Side-chain changes at a nanobody interface with a Sphingomonas DUF6894 protein

A phenylalanine on a helix, set between a patch of aliphatic side chains and a run of charged ones, distinguished the site on this Sphingomonas DUF6894 domain-containing protein. The binder was a nanobody. All structures and outcomes described here were computed, and none was measured in an experiment.

Target sequence: MIQIVDRQEQLLYEPAMPIFHIHIINQHSDCPDPEGHDLIDLEVARRVAIAGVREFLAHEIVKKGMLDLRGRVNIEDDEGVILASFPFDDAINVVGRAAV

Starting nanobody: QVQLQESGGGLVQAGGSLRLSCAASGSTDGIRQMGWYRQAPGKLRELVAAITSGGSTNYADSVKGRFTISRDNAKNTVYLQMNSLKAEDTAVYYCNARMEFRILRFNYWGQGTQVTVSS

Structure prediction before any mutation:
Amino acid sequence: MIQIVDRQEQLLYEPAMPIFHIHIINQHSDCPDPEGHDLIDLEVARRVAIAGVREFLAHEIVKKGMLDLRGRVNIEDDEGVILASFPFDDAINVVGRAAV
Amino acid sequence: QVQLQESGGGLVQAGGSLRLSCAASGSTDGIRQMGWYRQAPGKLRELVAAITSGGSTNYADSVKGRFTISRDNAKNTVYLQMNSLKAEDTAVYYCNARMEFRILRFNYWGQGTQVTVSS
Repeated sequence: MIQIVDRQEQLLYEPAMPIFHIHIINQHSDCPDPEGHDLIDLEVARRVAIAGVREFLAHEIVKKGMLDLRGRVNIEDDEGVILASFPFDDAINVVGRAAV
Repeated sequence: QVQLQESGGGLVQAGGSLRLSCAASGSTDGIRQMGWYRQAPGKLRELVAAITSGGSTNYADSVKGRFTISRDNAKNTVYLQMNSLKAEDTAVYYCNARMEFRILRFNYWGQGTQVTVSS
């Protein structure tokens, strides 16, 4: 599955694609991403990372009935500079229920 | 979220054998890989062996031919059979389970189990 890479090859024909490292810090462990991902720019990296958090959270809801927002994502360049950082709850909108 | 329960560590003489077990529970359907890492004092945690959901295995060069990773899909359990143990195998052994969601790589770790090989 390399559909995103194929589109970016057409768009970024000359320059090499930037590498973004998507590090996850959650309640149980840090999940470093030393290999990184070739992505067109930071906006794409952030958007795909948000989609990933949503899929993870949905998976946990389906399997355990639990929404655990204790975690965050750091997007870094190859030099370890944090380019973006967001908590898991930024990936979703939680709407409360009226008291019953 | 995945909880990992490790067992099987202990003290053993050089040349001996141990079998480590790691049972996964919780949201296990998304697990793409399970494996074992080890960490000796003052050293970085290193991969020992991994097995994918498809059954492919990967071993550190230092353990090839001596260690075997296997899994029981029905129990969501992986095993590490450690034969011909050496003093340099002394470390805390950690079970790992990995999921991927888009570009996110989630790693879950057990608490670790001590393996001590006496000469």

Residues were numbered sequentially along each chain, without an antibody scheme. At the outset, the binder's CDR3 laid F101 along the target helix bearing F56, while I103, L104 and F106 reached the hydrophobic surface between that helix and target strand residues I22 and I24. Binder R105 paired with D33 and E35 in an acidic target loop, and CDR1 approached target E60 and K63. Each mutant was made from the working design, the best so far, and compared with it.

(1) Swapped into the starting design, G30R/Q33R/F106M boosted predicted binding. In CDR1, G30 had only grazed target H59 and Q33 had no steady partner; the arginines formed salt bridges with target E55 and E35, respectively, plausibly suiting this acidic surface. In CDR3, M106 kept the phenylalanine's contact with target I24 and F56 but lost F88. Binder framework residue Y37 also gained a hydrogen bond to target E35. All three changes were carried forward, their separate contributions unresolved.

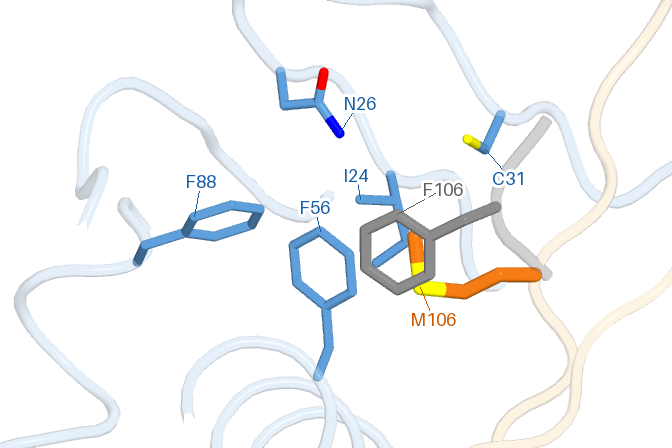
F106M beside target I24, F56 and F88, with the old side chain gray, the new one orange and target residues blue. Here and below, any dashes link polar atoms that lie close in one sampled model; a bond that most other predictions lack is treated as absent in the text.

(2) Consider I103V/N107E, in CDR3, which tended to worsen predicted binding. V103 reached target I22, H37 and A49 as well as the isoleucine's partner, V48. N107 had skirted target D30 to D33, whereas E107 made a backbone hydrogen bond to target S29. An added carboxylate near the acidic loop may have been unfavorable, and binder Y37 lost its bond to target E35.

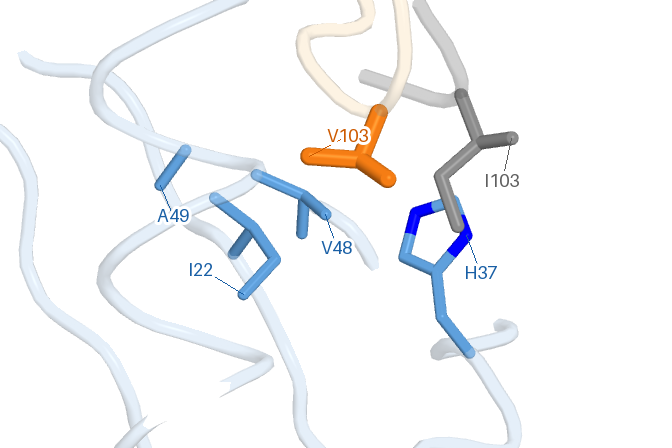
I103V near target I22, H37, V48 and A49, with the old binder laid onto the new pose.

(3) Against the working design, D29Y/L104I/R105G likely lost on binding by a wide margin. Binder D29 had engaged target H59 and K63, L104 had touched target I22 and G52, and R105 had hydrogen-bonded to the backbone of target G36. The mutant could not be placed reliably, so the loss could not be traced to particular contacts.

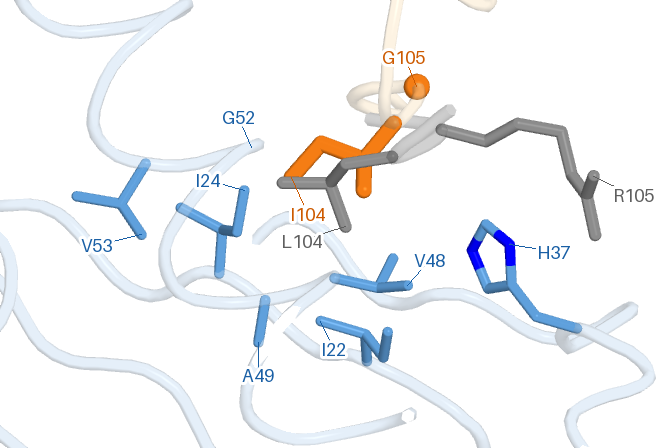
L104I/R105G near target I22, I24, H37 and G52.

(4) Introducing S27Y/L104I impaired predicted binding. In CDR1, Y27 rested against target K63 and K64, which serine had scarcely reached. The branched I104 exchanged target I22 for I24, A49 and V53, retaining G52. Binder R30 lost its salt bridge to target E55, which may have outweighed the added packing.

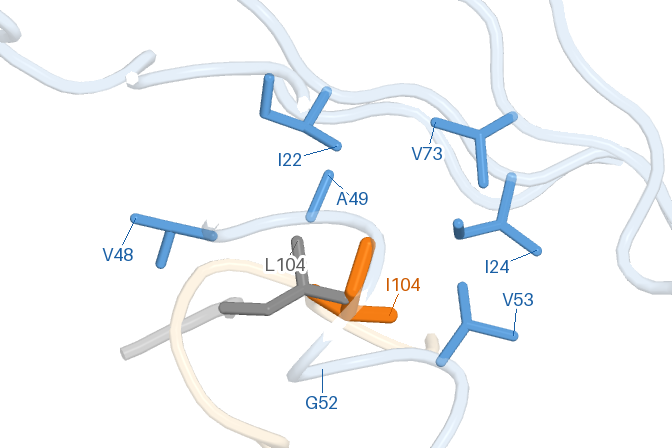
L104I among target I22, I24, A49, G52 and V53.

(5) Consider N107Y, which tended to improve predicted binding greatly. Where asparagine had made only glancing contact, tyrosine lay along target D33, P34 and E35 and hydrogen-bonded to E35. Binder Y37 also came against target P34. A flat ring ending in a hydrogen-bond donor seemed well suited to a loop offering both proline and carboxylate. This change joined the working design.

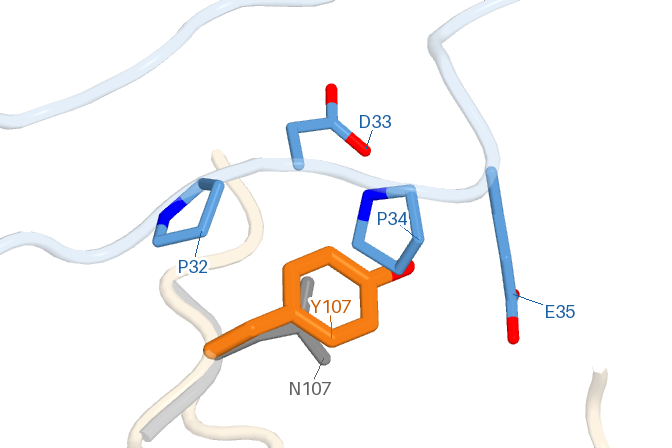
N107Y beside target P32, D33, P34 and E35.

(6) Against the working design, F101L/L104F likely lost on binding. F101 had spanned target G52, E55, F56 and H59, whereas leucine reached only E55. F104 added target I24 and H37 to its contacts, but this apparently did not compensate for the reduced coverage of the helix.

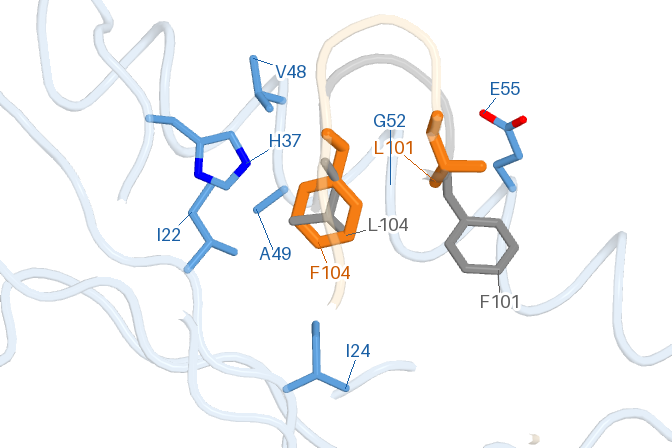
F101L/L104F near target I22, I24, H37, G52 and E55.

(7) Swapped into the working design, S27T/R105F/Y108L severely impaired predicted binding. T27 gained contact with target K63. In CDR3, however, F105 lost the arginine's hydrogen bonds to target G36 and H37, and L108 only brushed target C31, on which the tyrosine had rested. Either CDR3 loss could have contributed.

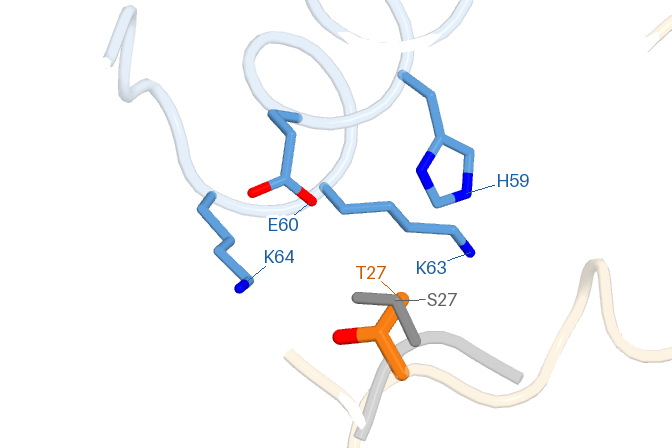
S27T near target H59, E60, K63 and K64.

(8) Consider R98L/F101S, which tended to worsen predicted binding sharply. These CDR3 changes removed an arginine paired with target E35 and the ring covering the target helix. Leucine could not supply the charge, nor serine the surface, although no dependable pose emerged to show which mattered more.

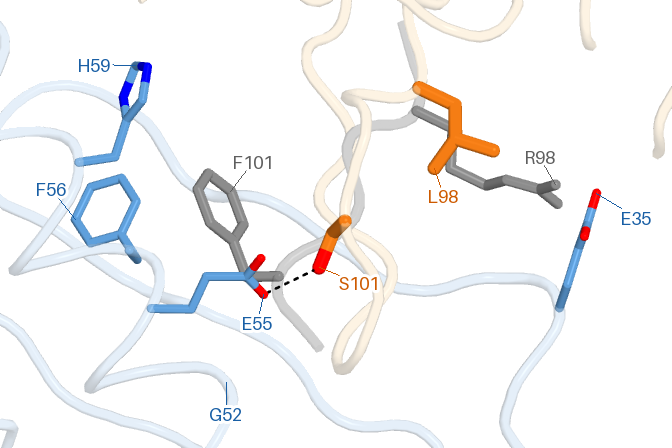
R98L/F101S near target E35, G52, E55, F56 and H59.

(9) Against the working design, D29N/R98L/Y107R likely lost heavily on binding. The neutral N29 lost the salt bridge to target K63, and L98 lost that to target E35. R107 hydrogen-bonded to the backbone of target P32 but gave up the tyrosine's contacts along D33 to E35. Positive charge at this position evidently did not offset the combined losses.

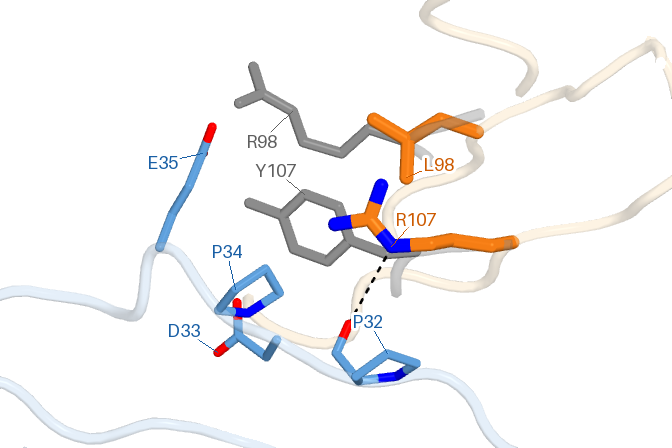
R98L/Y107R near target P32, D33, P34 and E35.

(10) Introducing R102V/I103R/L104G left predicted binding essentially unaltered, and the working design was retained. The original residues had touched target A51 and E55, V48, and I22 and G52, respectively. Each replacement instead made a backbone hydrogen bond to target E55, and R103 lay against target A51. The tip of CDR3 thus appeared able to trade hydrophobic packing for backbone bonding.

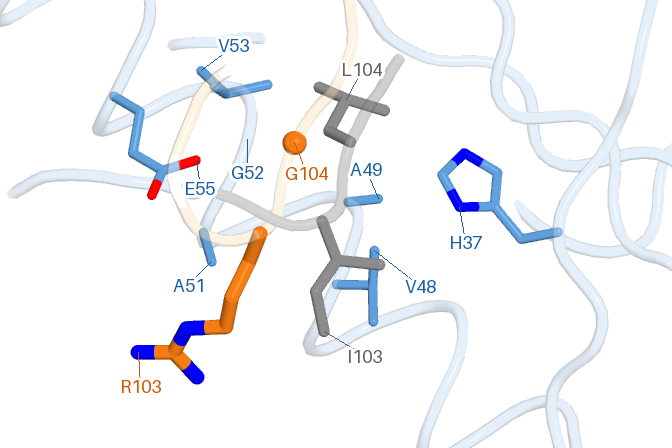
I103R/L104G near target V48, A51, G52 and E55.

(11) Consider L104W, which tended to worsen predicted binding. The indole added target I24, A49 and V53 to the leucine's contacts and hydrogen-bonded to the backbone of target G52. Yet binder R30 lost its salt bridge to target E55, and binder F101 its contact with target G52, suggesting that the bulky ring displaced other parts of the interface.

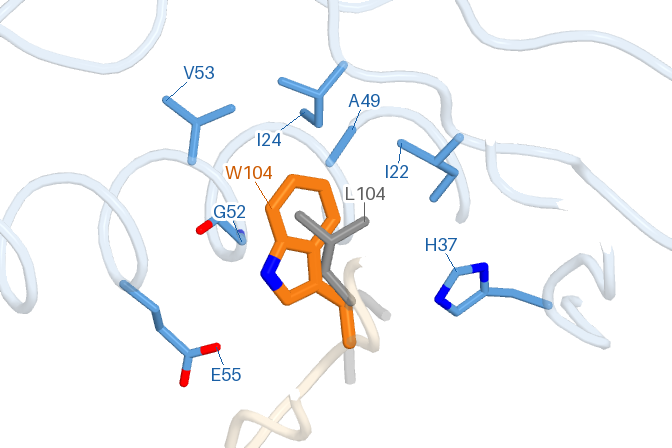
L104W among target I22, I24, A49, G52 and V53.

(12) Against the working design, the reversion M106F likely lost on binding. Both side chains touched target I24 and F56, so the local contacts did not explain the difference. The flexible methionine may have fitted with less disturbance, since with phenylalanine binder D29 lost its salt bridge to target K63, and binder Q1 its contacts with target F56 and E60.

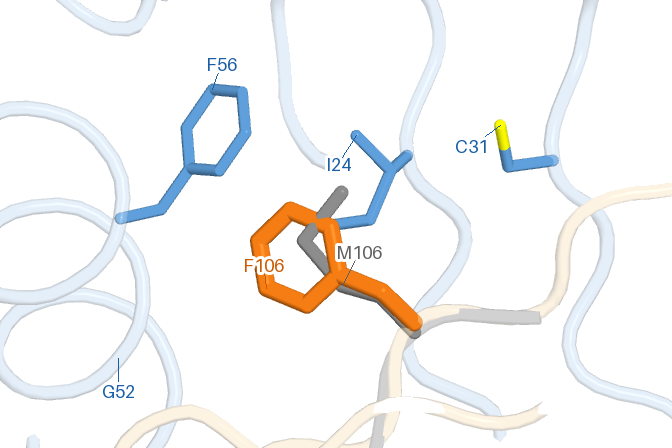
M106F beside target I24, C31, G52 and F56.

(13) Swapped into the working design, R33Y/L104I/R105L greatly impaired predicted binding. Y33 found no steady partner in place of the salt bridge to target E35. L105 touched target D33 but lost the bonds to G36 and H37, while I104 again shifted from target I22 toward I24, A49 and V53. Binder Y37 also left the acidic loop, whose weakened polar network offered a plausible explanation.

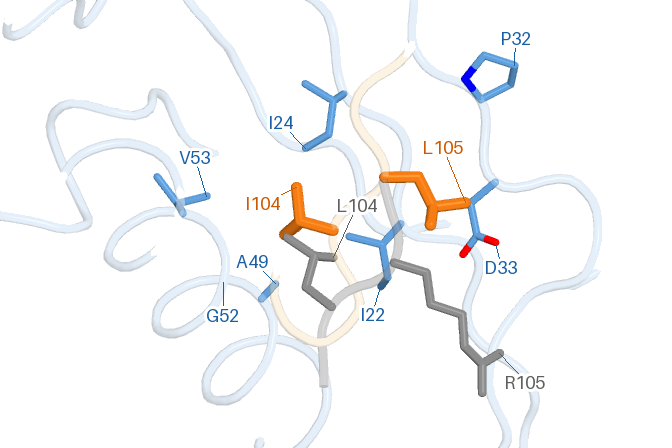
L104I/R105L near target I22, I24, D33, A49 and V53.

(14) Consider L104Y, which tended to worsen predicted binding markedly. Tyrosine hydrogen-bonded to the backbone of target I22 and added contact with target I24 and H37. As with tryptophan, binder R30 lost its pairing with target E55 and binder F101 left target G52, again suggesting crowding by a large ring.

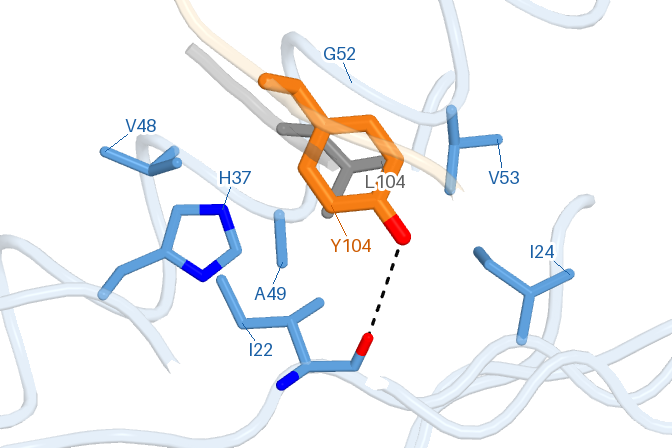
L104Y among target I22, I24, H37 and G52.

(15) Against the working design, R33N/F101S likely lost on binding by a large margin. The changes removed a charged partner of target E35 and the aromatic cover over target G52, E55, F56 and H59. No reliable complex was obtained, and the effects of the two removals could not be separated.

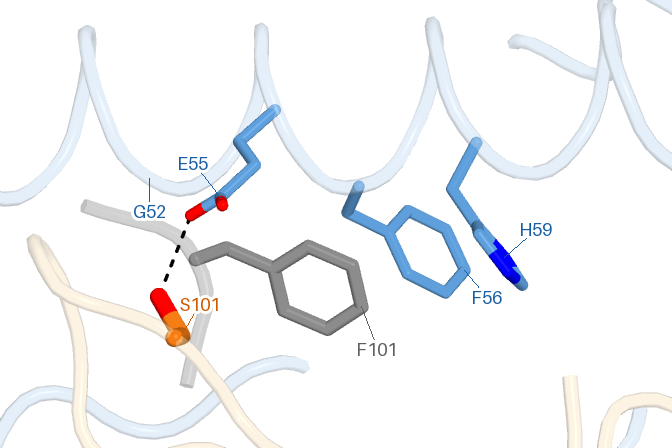
F101S near target G52, E55, F56 and H59.

(16) Introducing R102G/Y108F boosted predicted binding. R102 had lain against target A51 and E55, whereas glycine made a backbone hydrogen bond to E55, perhaps helped by its conformational freedom. F108 preserved the tyrosine's contact with target C31, suggesting that the hydroxyl was dispensable there. Neither change was tested alone, and both were carried forward.

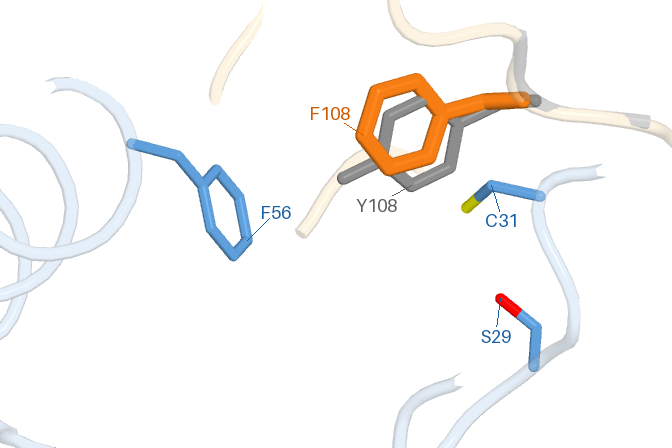
Y108F near target S29, C31 and F56.

(17) Consider S27R/L104I/Y107F, which tended to worsen predicted binding substantially. Unlike the loosely engaged serine, R27 formed a salt bridge with target E60, but it also brought like charge close to target K64. I104 added target H37, V48 and A49 to the leucine's contacts. F107 still lay along the acidic loop but could not hydrogen-bond to target E35. Repulsion and the missing hydroxyl were both plausible causes.

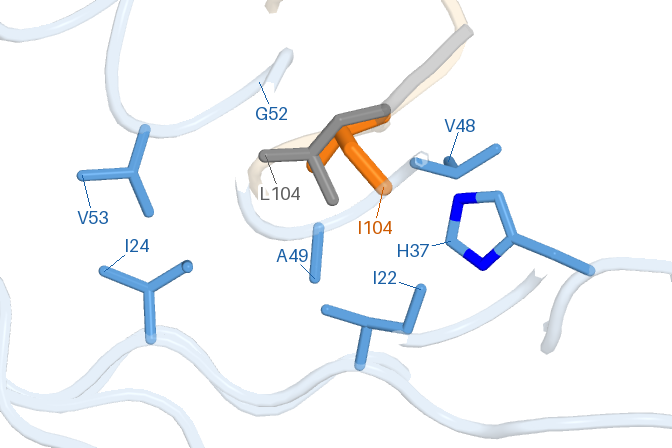
L104I among target I22, H37, V48, A49 and G52.

The best design overall was mutant 16, carrying G30R/Q33R/R102G/F106M/N107Y/Y108F. Its interface was modelled with confidence, and it was predicted to bind far better than the starting nanobody.

Final nanobody: QVQLQESGGGLVQAGGSLRLSCAASGSTDRIRRMGWYRQAPGKLRELVAAITSGGSTNYADSVKGRFTISRDNAKNTVYLQMNSLKAEDTAVYYCNARMEFGILRMYFWGQGTQVTVSS

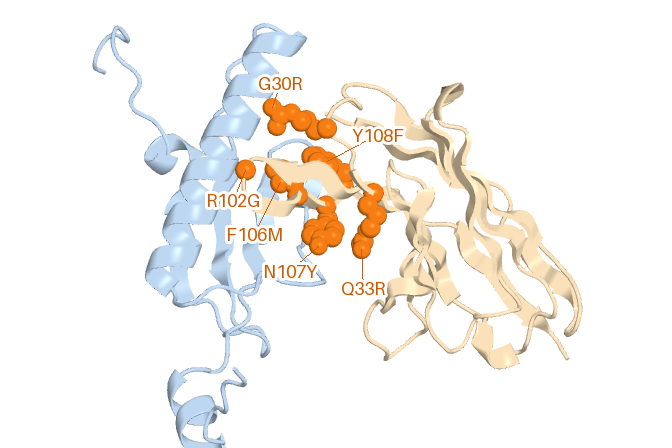
The final complex, with the target pale blue, the binder pale orange and side chains that differ from the start shown as orange spheres.

Taken together, the predictions favored cationic and hydrogen-bonding partners for the target's acidic loop. Binder R33, R98, Y37 and Y107 converged on target E35, while binder R105 held the backbone at target G36 and H37. Tyrosine at 107 gave the clearest single gain. Along the target helix, the predictions favored an aromatic ring at binder position 101, arginine at 30 for target E55, and aspartate at 29 for target H59 and K63. Glycine at 102 and phenylalanine at 108, beside target C31, were favored as a pair.

On the target's hydrophobic patch, moderate size was preferred: leucine at binder position 104 against I22 and G52, and methionine at 106 against I24 and F56. The predictions argued against aromatic rings at either position, even where they added contacts. Isoleucine at 104, larger residues at 27, and loss of F101, R33, R98 or R105 also appeared only in poorer mutants, although always alongside other changes.